The target is the nucleoid-associated protein YbaB from Mycobacteriaceae.

Target sequence: MDSILQSAWDDQPRRAERNASSFEAEQGEIFRRVQRQGGEAEDQGGLVKVTVDARGRVESIHLDPRLSATEMQKLGPHIAAVCANAFDQRVEQIGKIVAANADYLDQKVVDEVAALTRWLRGK

Starting nanobody, numbered sequentially along the chain: QLQLVESGGGLVQAGGSLRLSCTASGSAYRMGWFRQGPGKEREFVAVINWIDGYPLYVDSVKGRFTISRDNAKNTLYLQMNSLKSEDTAVYYCAARTRSNTKNWVWGKGTRVTVSS

Here is the predicted structure of the unmutated complex.
């Protein structure tokens, strides 16, 4: 008889579920992940590589010594395209973080990041 | 509905290591480990985002404990290294699902005792 009553009390998971909170710590870490997210991209041949920092500014450009004189005539527009791709990759990574953690974030933030991601894809 | 089965607890000397396991009966959105020491309230130890695998630790265990997952086995792990007497507690596996993102579902707990 006591074991039935004891079992009923011990099977009250709502009580235990309310005693622990990692929510604010998880929110803070999600925010820090977003704040530190950079980006990177390279062309198909790996001859031009670009990184962007957490604020989206170009951080580094690496040009492979195998670039020919003929490739130099297209280098400006080519670098610009790889820079744009590095920025877009950063936004895609932020979008993934936000989507995976939407239940911890203000809905306005989730919606704004999703809209930016669609805009970058031309959607 | 969701069932969590912990294992791996036991007695270990200070400085030693122990690995806890927790198998979930279904899909989880978040999983983690909490602990309750003698005379203390239950506290957060580590959580992992089940979607992207990103971990978060309480400061007192950073560098000593590692949370990880095996999605194929629906299993959560806690590798505990450099154990201290302060780590003595009942360790609870906890999970949240997409159908109830606000409340943890708890396992029965597994006891860890660290002797000096």
């Amino acid at each position: 008889m006591d074991s039935i009553l004891q079992s009923a009390w011990d099977d009250q998971p709502r009580r235990a579920e309310r005693n622990a909170s990692s929510f604010e710590a998880e929110q803070g870490e999600i925010f820090r992940r977003v704040q530190r997210q950079g980006g990177e991209a390279e062309d198909q041949g790996g001859l031009v590589k670009v990184t962007v920092d957490a604020r989206g500014r170009v951080e580094s450009i690496h040009l492979d010594p195998r670039l020919s004189a003929t490739e130099m005539q297209k280098l400006g527009p080519h670098i610009a395209a790889v820079c744009a791709n590095a920025f877009d990759q950063r936004v895609e990574q932020i979008g993934k973080i936000v989507a995976a953690n939407a239940d911890y974030l203000d809905q306005k933030v989730v919606d704004e990041v999703a809209a930016l991601t669609r805009w970058l894809r031309g959607k | 509905q969701l069932q969590l089965v912990e294992s791996g607890g036991g007695l270990v000397q200070a400085g030693g290591s122990l690995r806890l396991s927790c198998t979930a009966s279904g899909s989880a959105y978040r999983m983690g480990w909490f602990r309750q020491g003698p005379g203390k309230e239950r506290e957060f130890v580590a959580v992992i985002n089940w979607i992207d695998g990103y971990p978060l630790y309480v400061d007192s265990v950073k560098g000593r404990f590692t949370i990880s997952r095996d999605n194929a086995k629906n299993t959560l792990y806690l590798q505990m290294n450099s154990l201290k007497s302060e780590d003595t507690a009942v360790y609870y596996c906890a999970a949240r699902t997409r159908s109830n993102t606000k409340n943890w579902v708890w396992g029965k707990g597994t006891r860890v005792t660290v002797s000096s």

All structures and binding effects described here come from computation rather than measurement.

The first mutant carries the swap Tyr29Phe. In the starting binder, Tyr29 lies against the target's Asp103 and forms a hydrogen bond with it. The predicted effect is negative, and the starting design remains the running best. The mutant cannot be placed reliably on the target, but one reading is that a bulky ring suits this polar spot less well once its hydroxyl is gone.

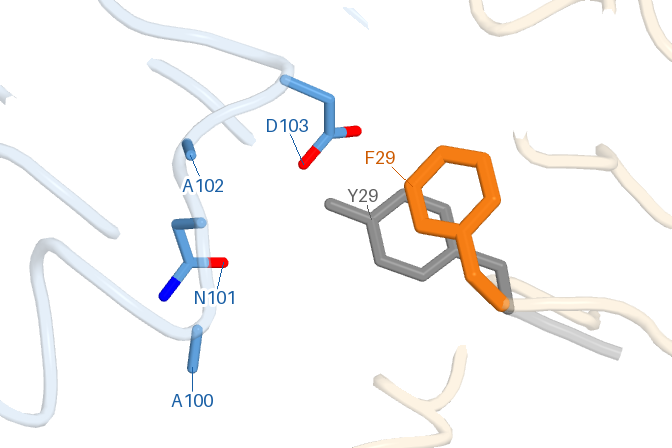
Tyr29Phe, with the old side chain in gray, the new one in orange, and target residues Ala100 to Asp103 in blue. These views use one predicted model apiece and draw its polar contacts as dashes; the text goes by what most predictions agree on, which may be fewer bonds.

Arg96Tyr replaces a binder arginine that forms a salt bridge with the target's Glu26 and a hydrogen bond with its Tyr104. The result is a large predicted loss, and the swap is dropped. No dependable complex emerges, plausibly because a rigid, neutral ring cannot pair with the glutamate as a flexible cation does.

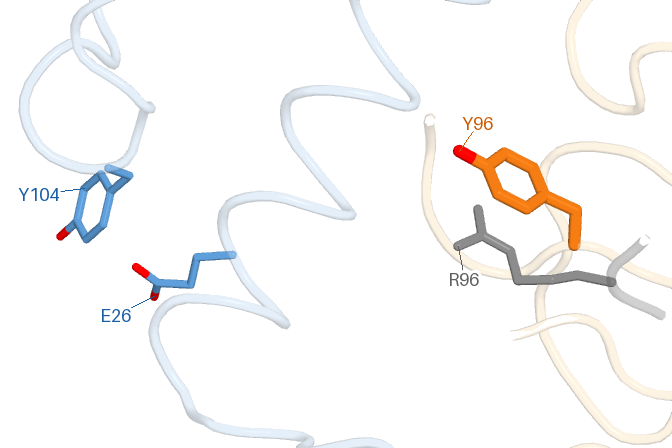
Arg96Tyr beside target residues Glu26 and Tyr104.

The binder's Tyr54, changed in Tyr54Asn, rests along a target helix, against Glu29 and Arg33, and hydrogen-bonds to Glu29 and Arg36. This mutant is far inferior by the score and is set aside. Its binding mode is uncertain. Asparagine can form hydrogen bonds, but it probably lacks the reach and flat surface to span successive helical turns.

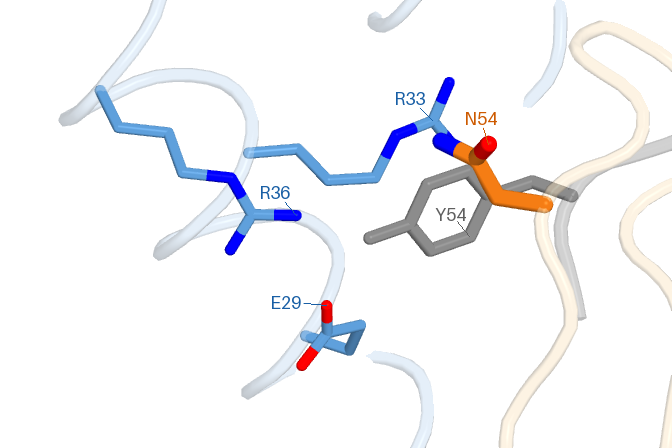
Tyr54Asn laid onto the running best's pose, with target residues Glu29, Arg33 and Arg36.

Arg30Met alters a binder residue with several target partners: hydrogen bonds to Asn101 and the Ala100 backbone, a salt bridge to Asp103, and packing against Tyr104. The predicted effect is strongly negative, so arginine stays. The model finds no convincing placement. Methionine keeps a long aliphatic chain, which suggests that the charged, hydrogen-bonding tip is what matters.

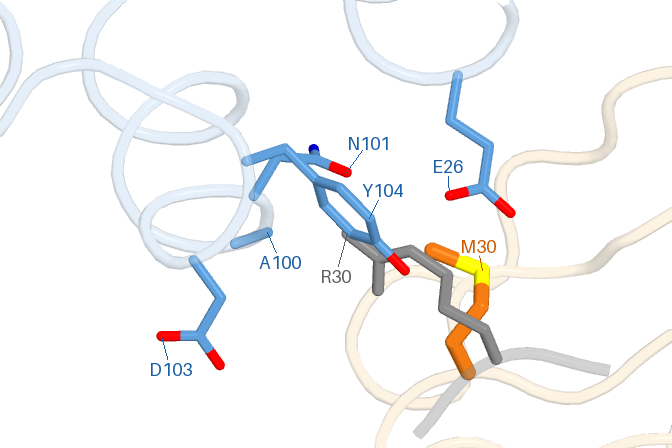
Arg30Met among target residues Glu26, Ala100, Asn101, Asp103 and Tyr104.

In Tyr29Asp, an acid replaces the binder tyrosine that touches and hydrogen-bonds to the target's Asp103. The predicted effect is neutral, and the running best is unchanged. The new carboxylate sits near the like charge of Asp103, and the binder shifts: its Thr101 now meets that aspartate, while its Arg30 loses the bond to the target's Ala100 backbone. The tyrosine thus appears dispensable, and the rearrangement may offset any repulsion.

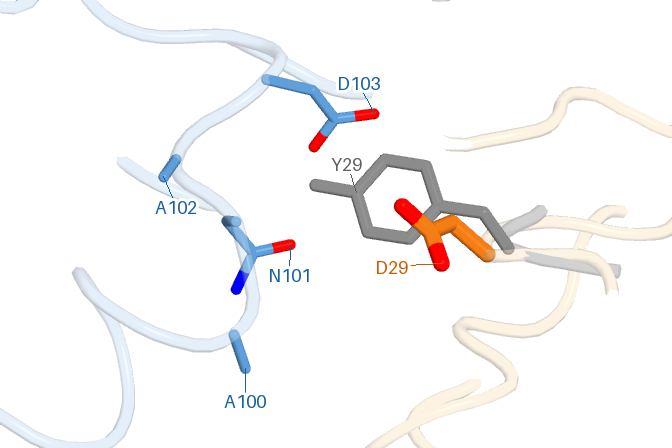
Tyr29Asp next to target residues Ala100 to Asp103.

Tyr54Ile puts a branched hydrocarbon in place of the binder ring that engages the target's Glu29, Arg33 and Arg36. A large predicted loss follows, and the swap is discarded. The complex is too uncertain to inspect, but hydrophobic bulk alone seems a poor match for this charged helix face.

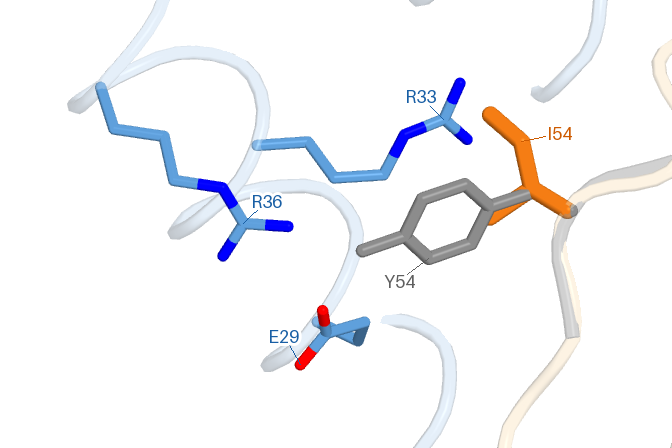
Tyr54Ile superposed on the running best, near target residues Glu29, Arg33 and Arg36.

Tyr54Glu exchanges the same tyrosine, with its hydrogen bonds to the target's Glu29 and Arg36, for an acid. By the score, the mutant is far inferior to the running best, and it has no well-defined bound position. Glutamate might in principle pair with the target's arginines, but it would also approach Glu29 and supply no ring for packing.

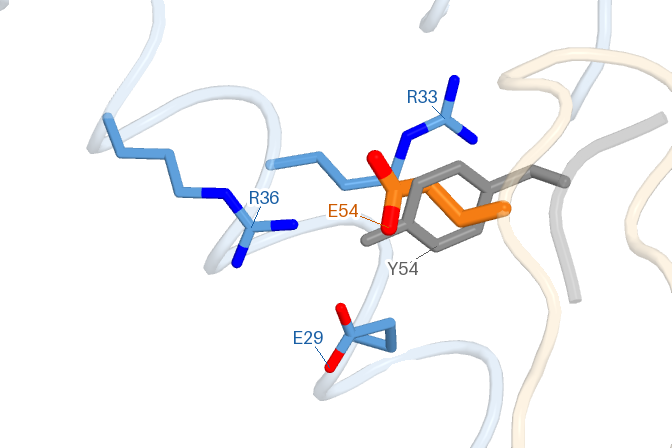
Tyr54Glu overlaid on the running best's pose, with target residues Glu29, Arg33 and Arg36.

Tyr54Thr keeps a hydroxyl while removing the ring that lies on the target's Glu29 and Arg33. The predicted effect is again strongly negative, and the binder retains Tyr54. No trustworthy arrangement is found. Together with the asparagine, isoleucine and glutamate mutants, this implies that the site favors a broad ring with a polar group at its far end.

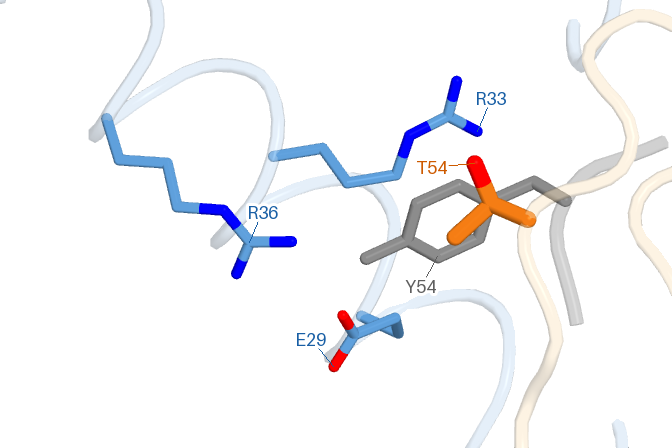
Tyr54Thr placed on the running best's pose, facing target residues Glu29, Arg33 and Arg36.

Thr101Pro changes a binder loop residue that only grazes the target's Asp103. The mutant is about level with the running best by the score and is not adopted. Proline makes no lasting contact with the target, so the swap probably trades one marginal residue for another.

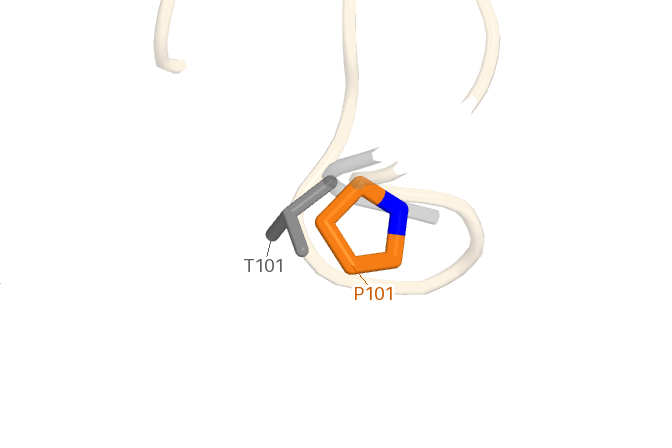
Thr101Pro, with the old binder laid onto the new pose and no target residue close enough to draw.

The binder's Asn49 hydrogen-bonds to the target's Asn101 and Ala100 backbone, and Asn49Gln lengthens it by one methylene. This brings a large predicted loss, so asparagine is kept. The mutant's position on the target is unresolved. Because the amide is conserved, the likely cause is geometric, with the longer side chain overshooting its partners.

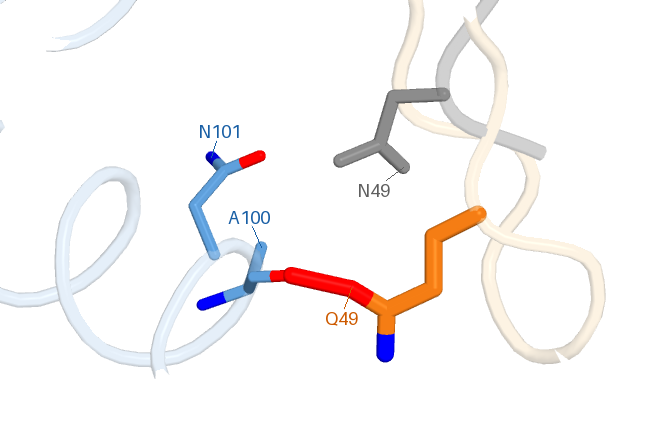
Asn49Gln beside target residues Ala100 and Asn101.

Asp52Gly removes the binder side chain that forms a salt bridge with the target's Arg33. The mutant is far inferior by the score and goes no further. It yields no reliable complex, which could reflect the missing charge pair, a loop made more flexible by glycine, or both.

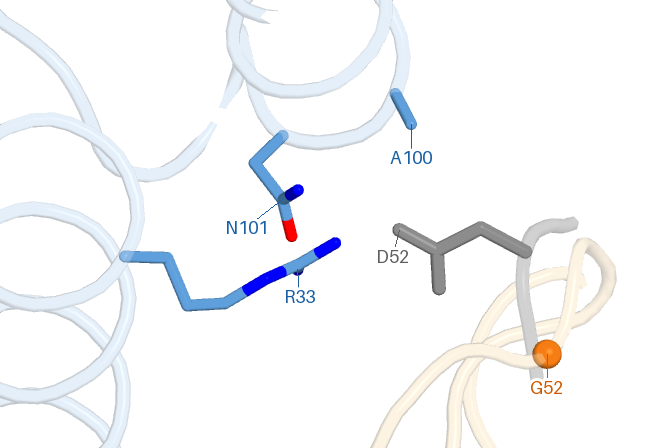
Asp52Gly laid onto the running best's pose, with target residues Arg33, Ala100 and Asn101.

Trp104Asn replaces a binder tryptophan in only faint contact with the target's Glu17 and Ser22. The predicted effect is strongly negative, and the starting design is still the running best. No clear binding mode remains, and the light contacts do not explain why. The tryptophan may instead support the shape of the binder's own loop.

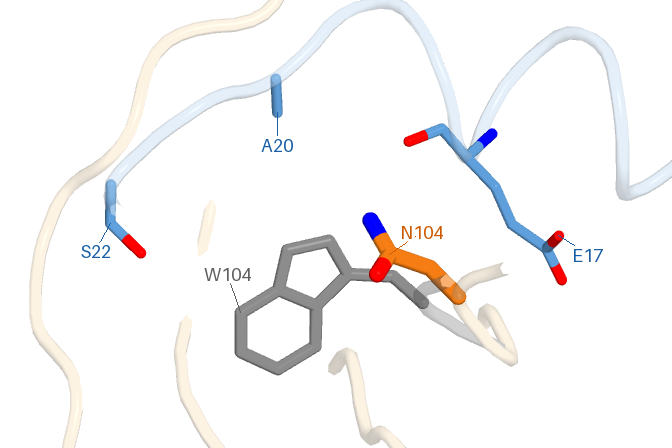
Trp104Asn superposed on the running best, near target residues Glu17, Ala20 and Ser22.

Tyr29Leu places an aliphatic side chain where the binder's tyrosine leans on and hydrogen-bonds to the target's Asp103. The outcome is a large predicted gain, and this mutant becomes the running best. Leucine itself scarcely reaches the aspartate. The binder shifts, bringing its Arg96 against the target's Phe23 and breaking the bond between its Arg30 and the target's Ala100 backbone. Since phenylalanine is unfavorable and aspartate neutral, a compact nonpolar residue may let the binder settle without either a bulky ring or a repelling charge.

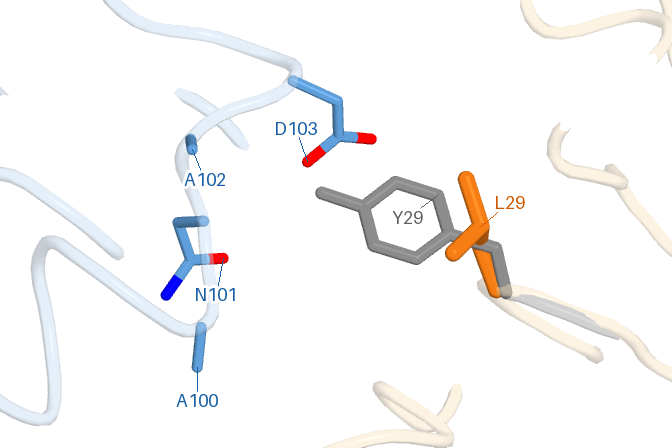
Tyr29Leu next to target residues Ala100 to Asp103.

With Leu29 in place, the binder's Thr101 just brushes the target's Phe23, and Thr101Ile makes it larger and nonpolar. The mutant is superior by the score, so both swaps are carried forward. Isoleucine nestles against the target's Phe23, Asp103 and Tyr104, and covering those aromatic rings is a plausible source of the gain. The pose also moves. Binder Arg30 gives up its salt bridge to target Asp103 and lies against Glu26, binder Phe34 and Arg96 reach target Ser21, and binder Phe44 and Val47 leave target Ser22 and Glu26.

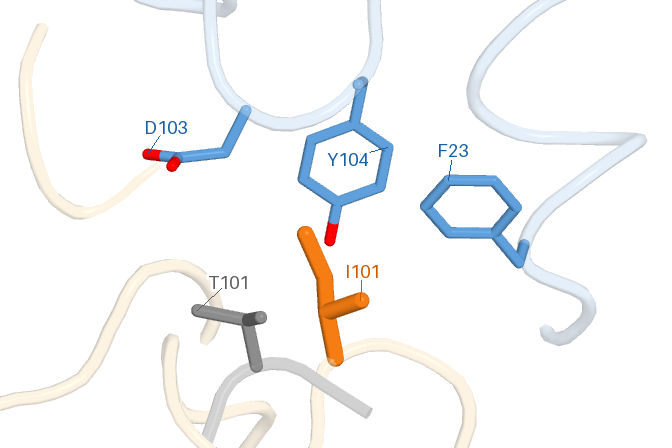
Thr101Ile among target residues Phe23, Asp103 and Tyr104.

Arg96Asn shortens a binder residue that now hydrogen-bonds to the target's Ser21 backbone and pairs with its Glu26. The predicted effect is negative, and the swap is not kept. Asparagine makes only glancing contact with the target's Tyr104. As with tyrosine at this position, losing the salt bridge is the likely cost.

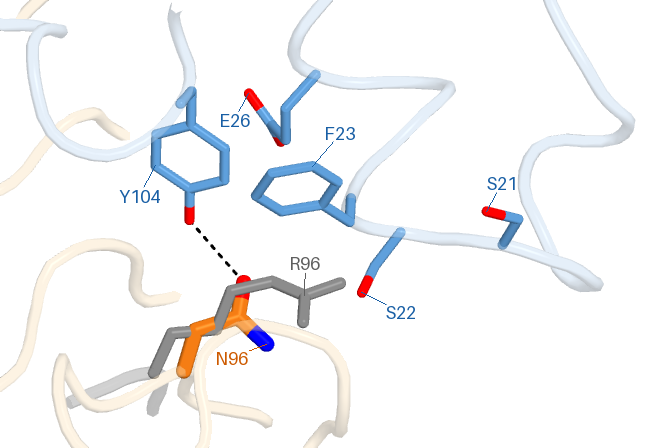
Arg96Asn with target residues Ser21, Ser22, Phe23, Glu26 and Tyr104.

Lys102Val replaces a binder lysine that rests on the target's Phe23. There is a predicted gain, and the mutant takes over as the running best. Valine instead contacts Arg15 in a target loop. The binder's Leu29 meets the target's Tyr104, and its Phe44 and Val47 return to the target's Ser22 and Glu26. Meanwhile, binder Arg30 stops packing against Glu26, and binder Phe34 and Arg96 release the target's Ser21. The benefit may come from this wider resettling as much as from valine's own contact.

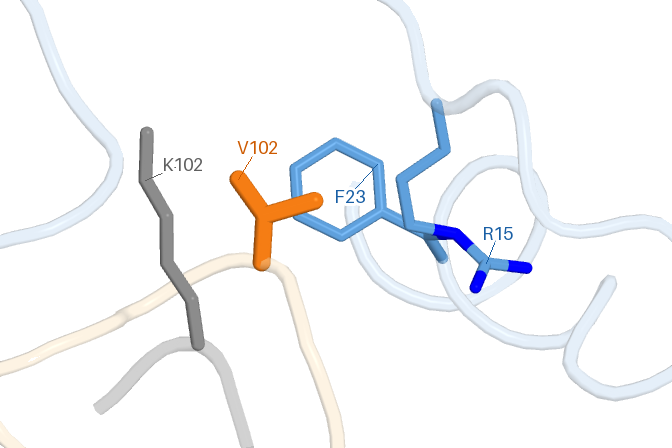
Lys102Val near target residues Arg15 and Phe23.

Trp104Met substitutes a flexible nonpolar chain for the binder tryptophan, which now lightly skims the target's Ser22 and Glu26. The predicted loss is large, and tryptophan stays. The mutant cannot be positioned with confidence, and direct contacts again offer little explanation. With both asparagine and methionine disfavored, a structural role for the large ring seems likely.

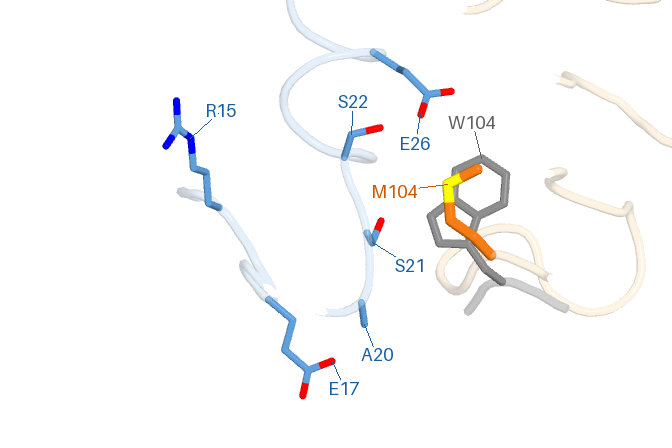
Trp104Met with target residues Arg15, Glu17, Ser22 and Glu26 among those drawn.

The best design overall combines Tyr29Leu, Thr101Ile and Lys102Val. It is far superior to the start by the score, and its interface is predicted with confidence.

Final sequence: QLQLVESGGGLVQAGGSLRLSCTASGSALRMGWFRQGPGKEREFVAVINWIDGYPLYVDSVKGRFTISRDNAKNTLYLQMNSLKSEDTAVYYCAARTRSNIVNWVWGKGTRVTVSS

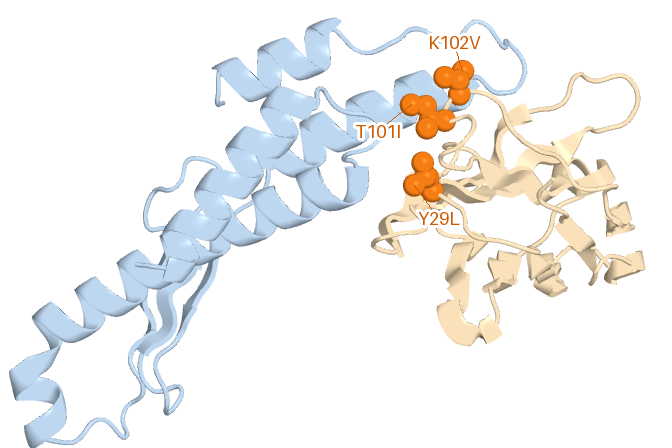
The whole final complex, with the target in pale blue, the binder in pale orange, and the side chains changed by Tyr29Leu, Thr101Ile and Lys102Val as orange spheres.

Against this target, the predictions favor a closely matched polar core. On the target's charged helix, Glu29, Arg33 and Arg36 call for the ring and hydroxyl of binder Tyr54, Arg33 for the acid of binder Asp52, and Glu26 for the positive charges of binder Arg96 and, in the final model, Arg30. The binder's Arg30 and the short amide of its Asn49 also hydrogen-bond to the target's Asn101. Binder Phe44, Val47, Ile51 and Leu56 add packing, and Arg98 pairs with target Asp103, although no swap tests these positions.

Around that core, the predictions favor aliphatic side chains: binder Leu29 and Ile101 against target Asp103 and Tyr104, and binder Val102 against target Arg15. In the binder, they disfavor phenylalanine at 29, removing the charges at 30, 52 or 96, lengthening Asn49, and giving up the ring of Tyr54 or of Trp104, even though the latter hardly meets the target.